Q: A phenylalanine juts from a helix of our target, the polymerase beta nucleotidyltransferase domain-containing protein from Pseudomonas, and a 69-residue minibinder is modelled against it.

The target sequence, possibly one domain of the protein: MNIETMAAAVAKWASSEPLIRKAYLFGSRVRGAHKPDSDLDVAVEIFTLQGDSSPFTTWTCEAQRLKASIAGVVPVIIDLDWYGGEVETPRIHQALEQSSVVVYNVENSTSTIPTN

The starting binder: QNEVEEIAEDIKEAILNPEENLLKVVKELLKIVKELHKKEEGEVAAEYKMYIDALERLIKRLEAEEAAQ

A model of the two together, with the target as the first chain:
């Protein structure tokens, strides 16, 4: 499966998850330095659920469910990471700046959804 | 700092690669973070407080799941 097909699969998954605000592919598959069986690196920005004190709290409580729901959307292991910005997630921030592709953004997807 | 980053990584590892008893591991992390929080002020203390709130929320969720079995 090529990176474009993986991007579409992740985007479809993200659109089905109300919690997901934005999703990225990054890492070796985006740089082209991967092996055929390399993990797919996915980073997500999420909304904070009502009653949670921060997006970190929401991620902490929802991460296992999100990992389970994205599992198997592509034929490789997905390495799912939360991106909370440069301050909270500086290593992910650096990785995304080095090489990443935005595959889903809730602001763009809601403007293009057909409503027949 | 370095220790704050280690705690964040420990939380990530526990929730994404759960060992046999996730609830026990999360409770142990909570105890550790509470002790670290007591020693800190300012932004570091606020960050530990954020971790404490998250771990307490997760514990409530895990305990509710066990009770529903």
């Amino acid at each position: 499966m090529n990176i474009e097909t993986m991007a579409a699969a992740v985007a479809k998954w993200a659109s089905s998850e109300p919690l997901i605000r934005k999703a990225y592919l990054f890492g070796s598959r985006v740089r082209g330095a991967h092996k055929p069986d390399s993990d797919l690196d996915v980073a997500v920005e999420i909304f904070t659920l009502q009653g949670d004190s921060s997006p970190f709290t929401t991620w902490t409580c929802e991460a296992q469910r999100l990992k389970a729901s994205i599992a198997g959307v592509v034929p490789v292991i997905i390495d799912l990471d939360w991106y909370g910005g440069e301050v909270e997630t500086p290593r992910i921030h650096q990785a995304l700046e080095q090489s990443s592709v935005v595959v889903y953004n809730v602001e763009n997807s809601t403007s293009t959804i057909p409503t027949n | 700092q370095n220790e704050v980053e280690e705690i964040a990584e420990d939380i990530k590892e526990a929730i994404l690669n759960p060992e046999e008893n996730l609830l026990k591991v999360v409770k142990e992390l909570l105890k550790i973070v509470k002790e670290l929080h007591k020693k800190e002020e300012g932004e570091v203390a606020a960050e530990y407080k954020m971790y404490i709130d998250a771990l307490e929320r997760l514990i409530k969720r895990l305990e509710a799941e066990e009770a529903a079995q």

How do they meet?

A: All structures and binding outcomes here are computed, not measured. That phenylalanine is target F56, surrounded by I11 from the binder's first helix and M50, Y51 and A54 from its third. Binder I15, L16 and L58 cover more of the same target helix, while binder K12, R57 and R61 form salt bridges. Each trial mutates the best design so far, called the baseline.

Q: Does the binder bind the target better with I11T?

A: No, it is predicted to bind far worse. Binder I11 rests against target F56, and with threonine there the binder has no reliable placement. A smaller, polar side chain probably makes a poor partner for the aromatic ring.

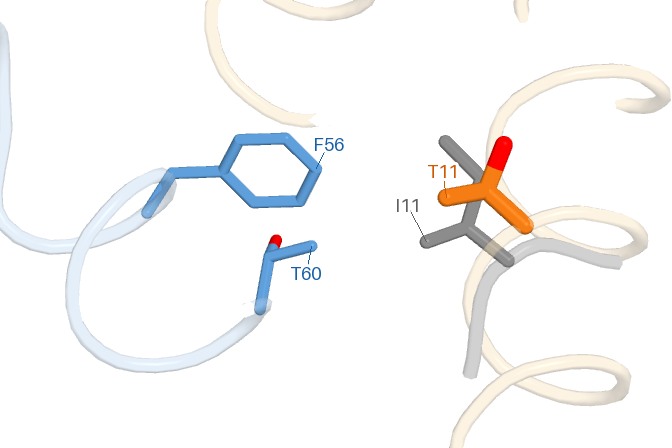
Binder mutation I11T beside target F56 and T60, with the old side chain gray, the new one orange and target residues blue. Only one of the repeated predictions is pictured each time, with dashes for its possible hydrogen bonds; the description keeps to bonds found in a majority of the models.

Q: How would you characterise the impact of I11F on the bound state?

A: The modelled bound state is destabilised. Phenylalanine keeps the contact with target F56 and adds target T60. Binder P18 also meets target Q64, and binder E47 no longer sits near the like-charged target E88. These apparently helpful changes don't explain the result, though the ring may fit the space less comfortably than isoleucine.

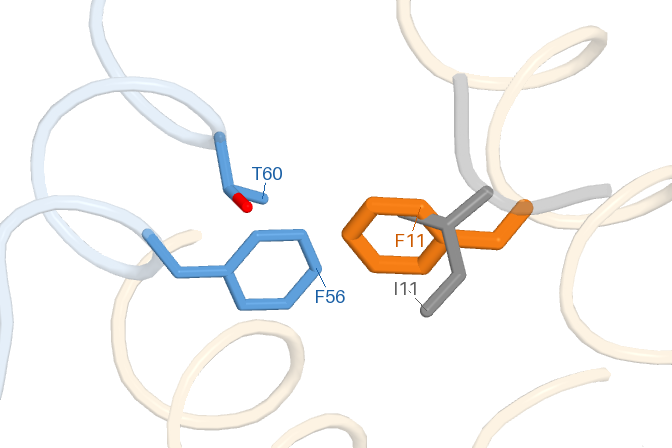
Binder mutation I11F with target F56 and T60.

Q: Is the R61W variant a stronger or weaker binder than the baseline?

A: Far weaker, by prediction. In the third helix, binder R61 lies against target C61, hydrogen-bonds to its backbone and forms a salt bridge with target E62. The tryptophan variant finds no dependable binding position, plausibly because a rigid, neutral ring cannot replace arginine's charge and flexible reach.

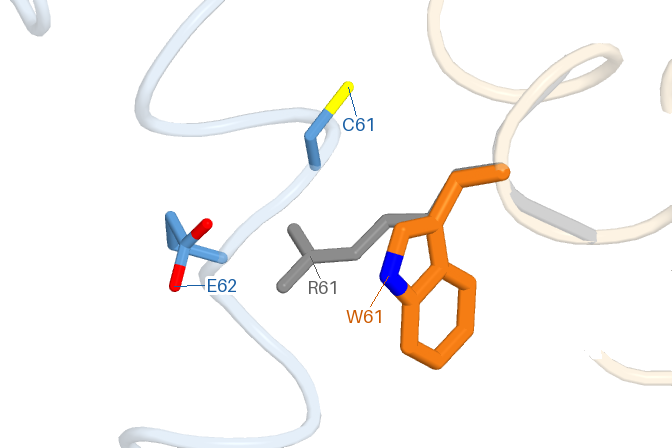
Binder mutation R61W, laid onto the earlier design's pose, with target C61 and E62.

Q: Is it correct to say that A8V outperforms the baseline in binding the target?

A: No, it is predicted to underperform by a wide margin. Binder A8, in the first helix, has no consistent target contact, yet valine leaves the docking uncertain. No lost contact accounts for this. Valine branches right beside the backbone, which may strain the helix or crowd the interface.

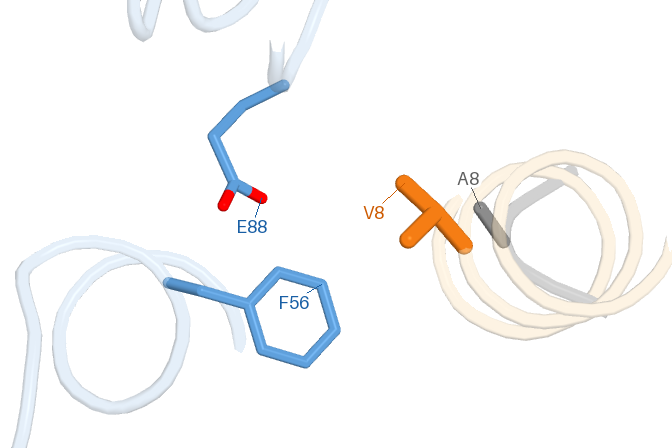
Binder mutation A8V with target F56 and E88.

Q: Does A54N make the binder bind better?

A: No, computed binding is far worse. Binder A54 nestles among target F56, T57 and T60, and with asparagine no convincing complex emerges. A spot that suits a methyl group probably lacks both the room and the hydrogen-bond partners for an amide.

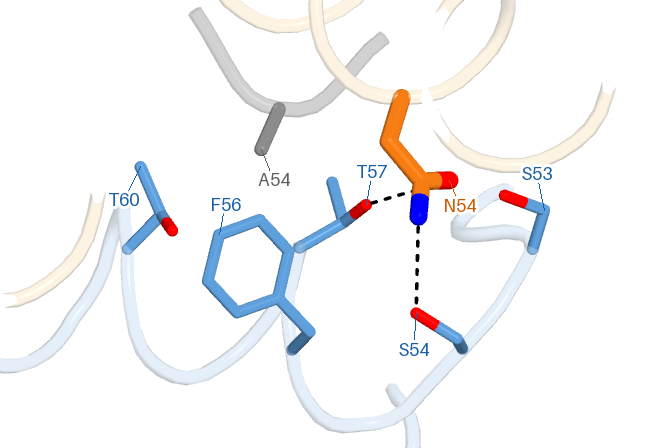
Binder mutation A54N with target S53, S54, F56, T57 and T60.

Q: What does I15Q do to the bound state?

A: It greatly destabilises the predicted complex. Binder I15 covers target T60 and A63, whereas the glutamine variant cannot be placed with confidence. The methyl groups of those small target residues likely favor a substantial nonpolar partner.

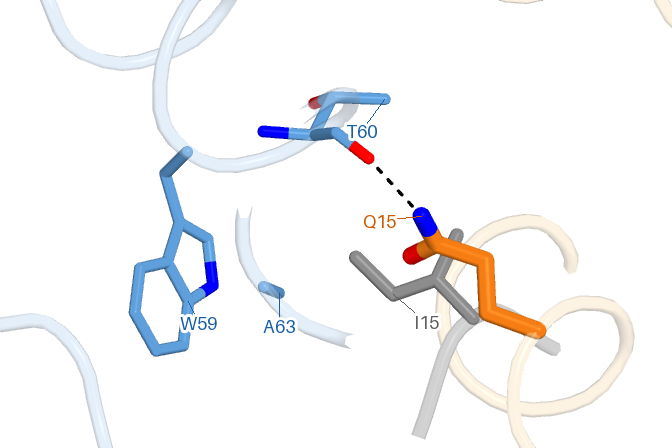
Binder mutation I15Q with target W59, T60 and A63.

Q: Is the L16M variant stronger or weaker than the baseline?

A: It is expected to be much weaker. Binder L16 touches target W59, A63 and K67, and its backbone hydrogen-bonds to K67. Methionine keeps that bond but packs only against W59. Elsewhere, binder K12 loses its salt bridge to target D81, and binder R57 and R61 lose their packing against target T57 and C61 respectively, although R57 gains a bridge to target E62. Leucine's branched shape may seat this end of the helix in a way that flexible methionine cannot.

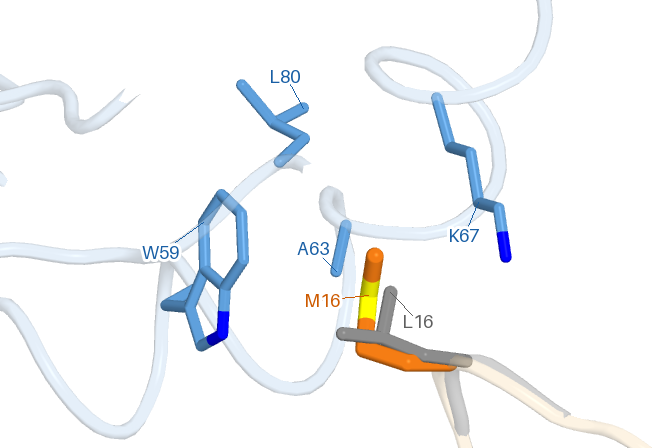
Binder mutation L16M with target W59, A63, K67 and L80.

Q: Would it be correct to say that A8Q outperforms the baseline?

A: Correct, its predicted binding is far better, and A8Q is carried forward. Where alanine had no steady partner, binder Q8 lies against target F56 and hydrogen-bonds to the backbone of target E88. Binder E5 also gains contact with target P90, and binder E9 pairs with target R91. Unlike valine, glutamine is slim near the backbone and has a polar tip, which probably lets it pass along the ring and reach the loop.

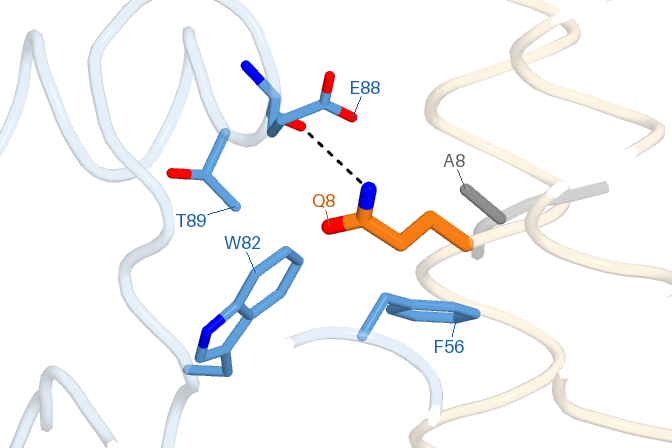
Binder mutation A8Q with target F56, W82, E88 and T89.

Q: Does this new baseline bind better with E47M?

A: Yes, better in the prediction, so the baseline now carries A8Q and E47M. Binder E47, in the third helix, puts a negative charge near target E88, whereas methionine packs against that residue. The backbone of binder I15 gains a hydrogen bond to target Q64, while binder M50 loses contact with target S54. Exchanging repulsion for packing is the likely benefit.

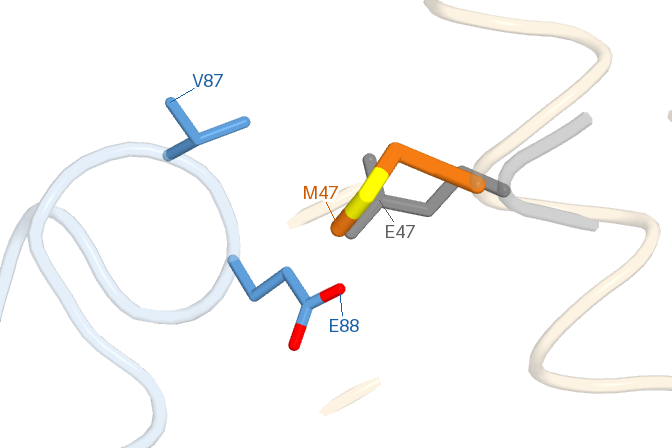
Binder mutation E47M with target V87 and E88.

Q: How does N2S affect the bound state?

A: The computed bound state is essentially unaltered, and the mutation is not kept. Neither asparagine nor serine makes a lasting target contact from this position at the binder's N-terminus.

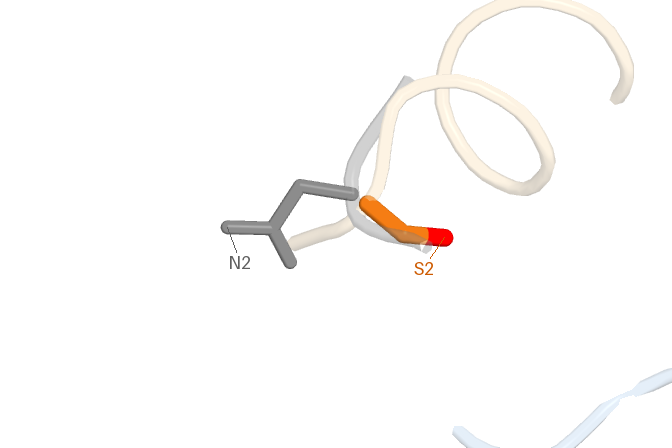
Binder mutation N2S, with no target residue close enough to be drawn.

Q: Is the I15G variant a stronger or weaker binder?

A: Far weaker, as modelled. Binder I15 packs against target T60 and A63 and bonds through its backbone to target Q64, but with glycine no trustworthy arrangement appears. Like glutamine, glycine presumably fails to supply nonpolar cover, and it may also loosen the helix.

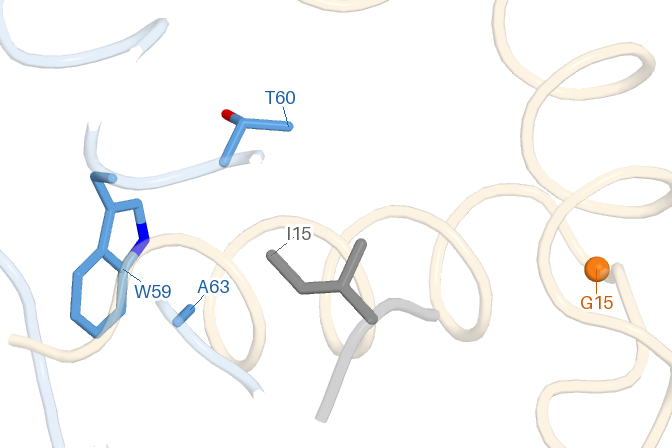
Binder mutation I15G, laid onto the earlier design's pose, with target W59, T60 and A63.

Q: Is it fair to say that E43V outperforms the baseline?

A: No, predicted performance is on par, so the baseline stays. Neither side chain at this third-helix position steadily engages the target. A salt bridge appears between binder E5 and target R91, without an evident benefit.

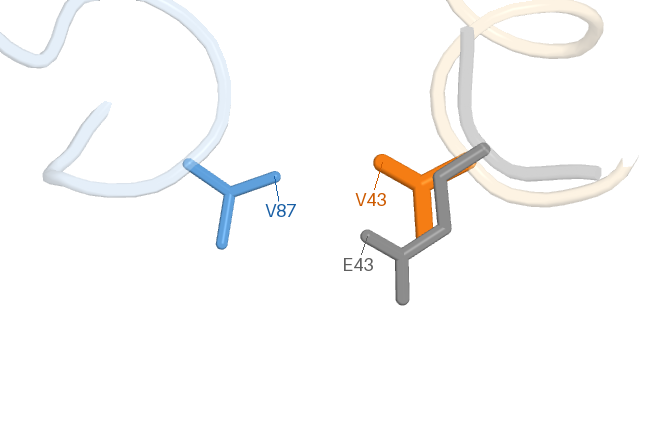
Binder mutation E43V with target V87.

Q: Does the binder do better with V33Y?

A: No, its predicted binding is far worse. Binder V33 sits in the second helix with no regular target contact, yet tyrosine leaves the binder's position unresolved. Interface contacts offer no explanation. The large ring may disturb the packing that holds the binding helices in place.

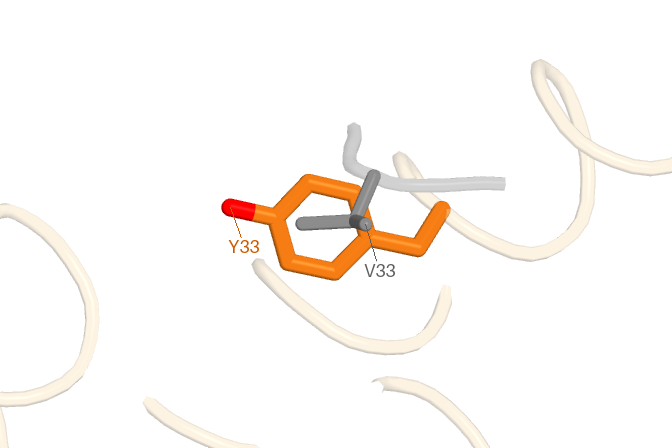
Binder mutation V33Y, with no target residue near enough to be shown.

Q: What is the impact of P18H on the bound state?

A: The modelled bound state is strongly destabilised. Proline and histidine alike only graze target Q64 from this binder loop. Binder M50 regains target S54, but binder K12 loses a salt bridge that it makes with target D79 in the current baseline. That hardly explains so large a drop, and proline's rigidity may be needed to shape the loop.

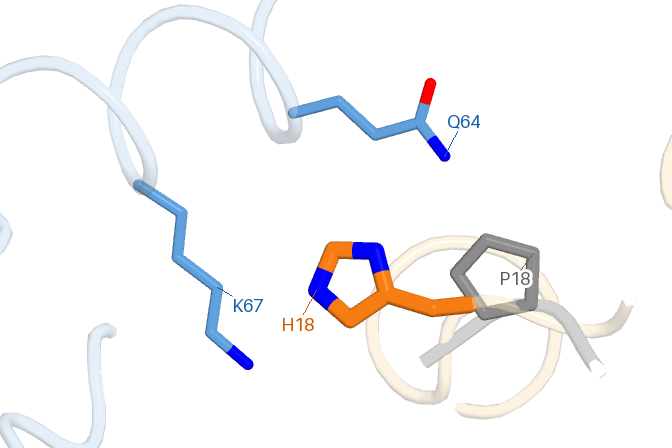
Binder mutation P18H with target Q64 and K67.

Q: Is the D53P variant stronger or weaker than the baseline?

A: Weaker, by prediction. Binder D53 just brushes target S53 and T57. Proline sits more firmly against target S53, and binder M50 picks up target S54, but binder Q8 loses target F56 and binder I15 loses target A63. Proline cannot donate a backbone hydrogen bond, so it may distort the third helix and unsettle the first.

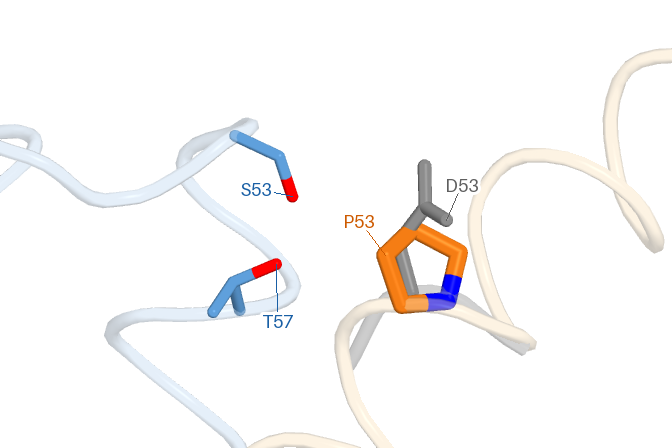
Binder mutation D53P with target S53 and T57.

Q: Is it correct that L58S outperforms the baseline?

A: No, it is predicted to underperform. Binder L58 spans target T60 and C61, while serine reaches only T60, and the binder shifts. Binder Q8 gains target P90 and a hydrogen bond to the backbone of target V87, and binder E5 pairs with target R91. However, binder Q8, K12 and I15 lose target F56, D79 and A63 respectively. Leucine's bulk seems to keep the binder aligned.

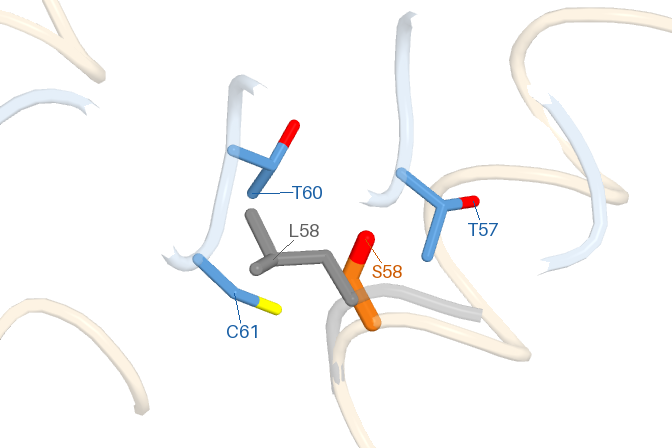
Binder mutation L58S, with the old binder laid onto the new pose, beside target T57, T60 and C61.

Q: Which design comes out best overall?

A: The one carrying A8Q and E47M. It is predicted to bind far better than the starting design, with a confidently modelled interface.

Its sequence: QNEVEEIQEDIKEAILNPEENLLKVVKELLKIVKELHKKEEGEVAAMYKMYIDALERLIKRLEAEEAAQ

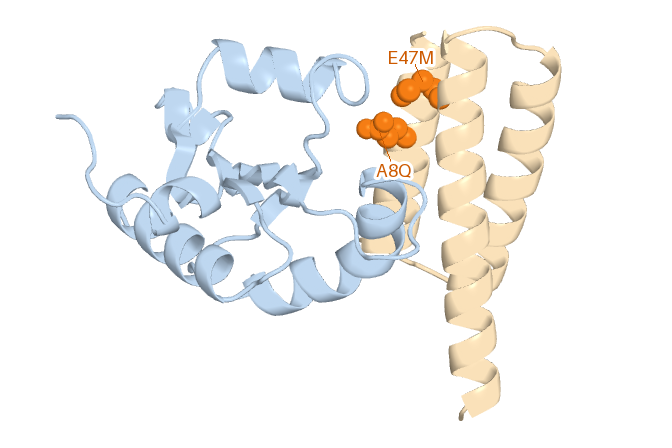
The whole final complex, with the target pale blue, the binder pale orange and the side chains changed by A8Q and E47M as orange spheres.

Q: What does this target want from a binder?

A: The predictions favor closely fitted nonpolar cover over target F56, T60, C61 and A63. On the binder, that means isoleucine at 11 and 15, leucine at 16 and 58, and a small alanine at 54. Binder M50 and Y51 also flank target F56, though no trial varies them.

Around that patch, they favor a binder glutamine at 8 to reach the backbone of target E88, and a neutral methionine at 47 to lie against the same residue. Positive side chains suit the acidic rim: binder K12 pairs with target D79 and D81, binder R57 with target D52, and binder R61 with target E62, although only R61 is tested directly.

They disfavor polar replacements in the nonpolar patch, a negative charge at binder 47, valine at 8, and even hydrophobic swaps that change the shape at 11 or 16. They also favor preserving the binder's frame by keeping V33 and the loop's P18, and by avoiding proline within the third helix.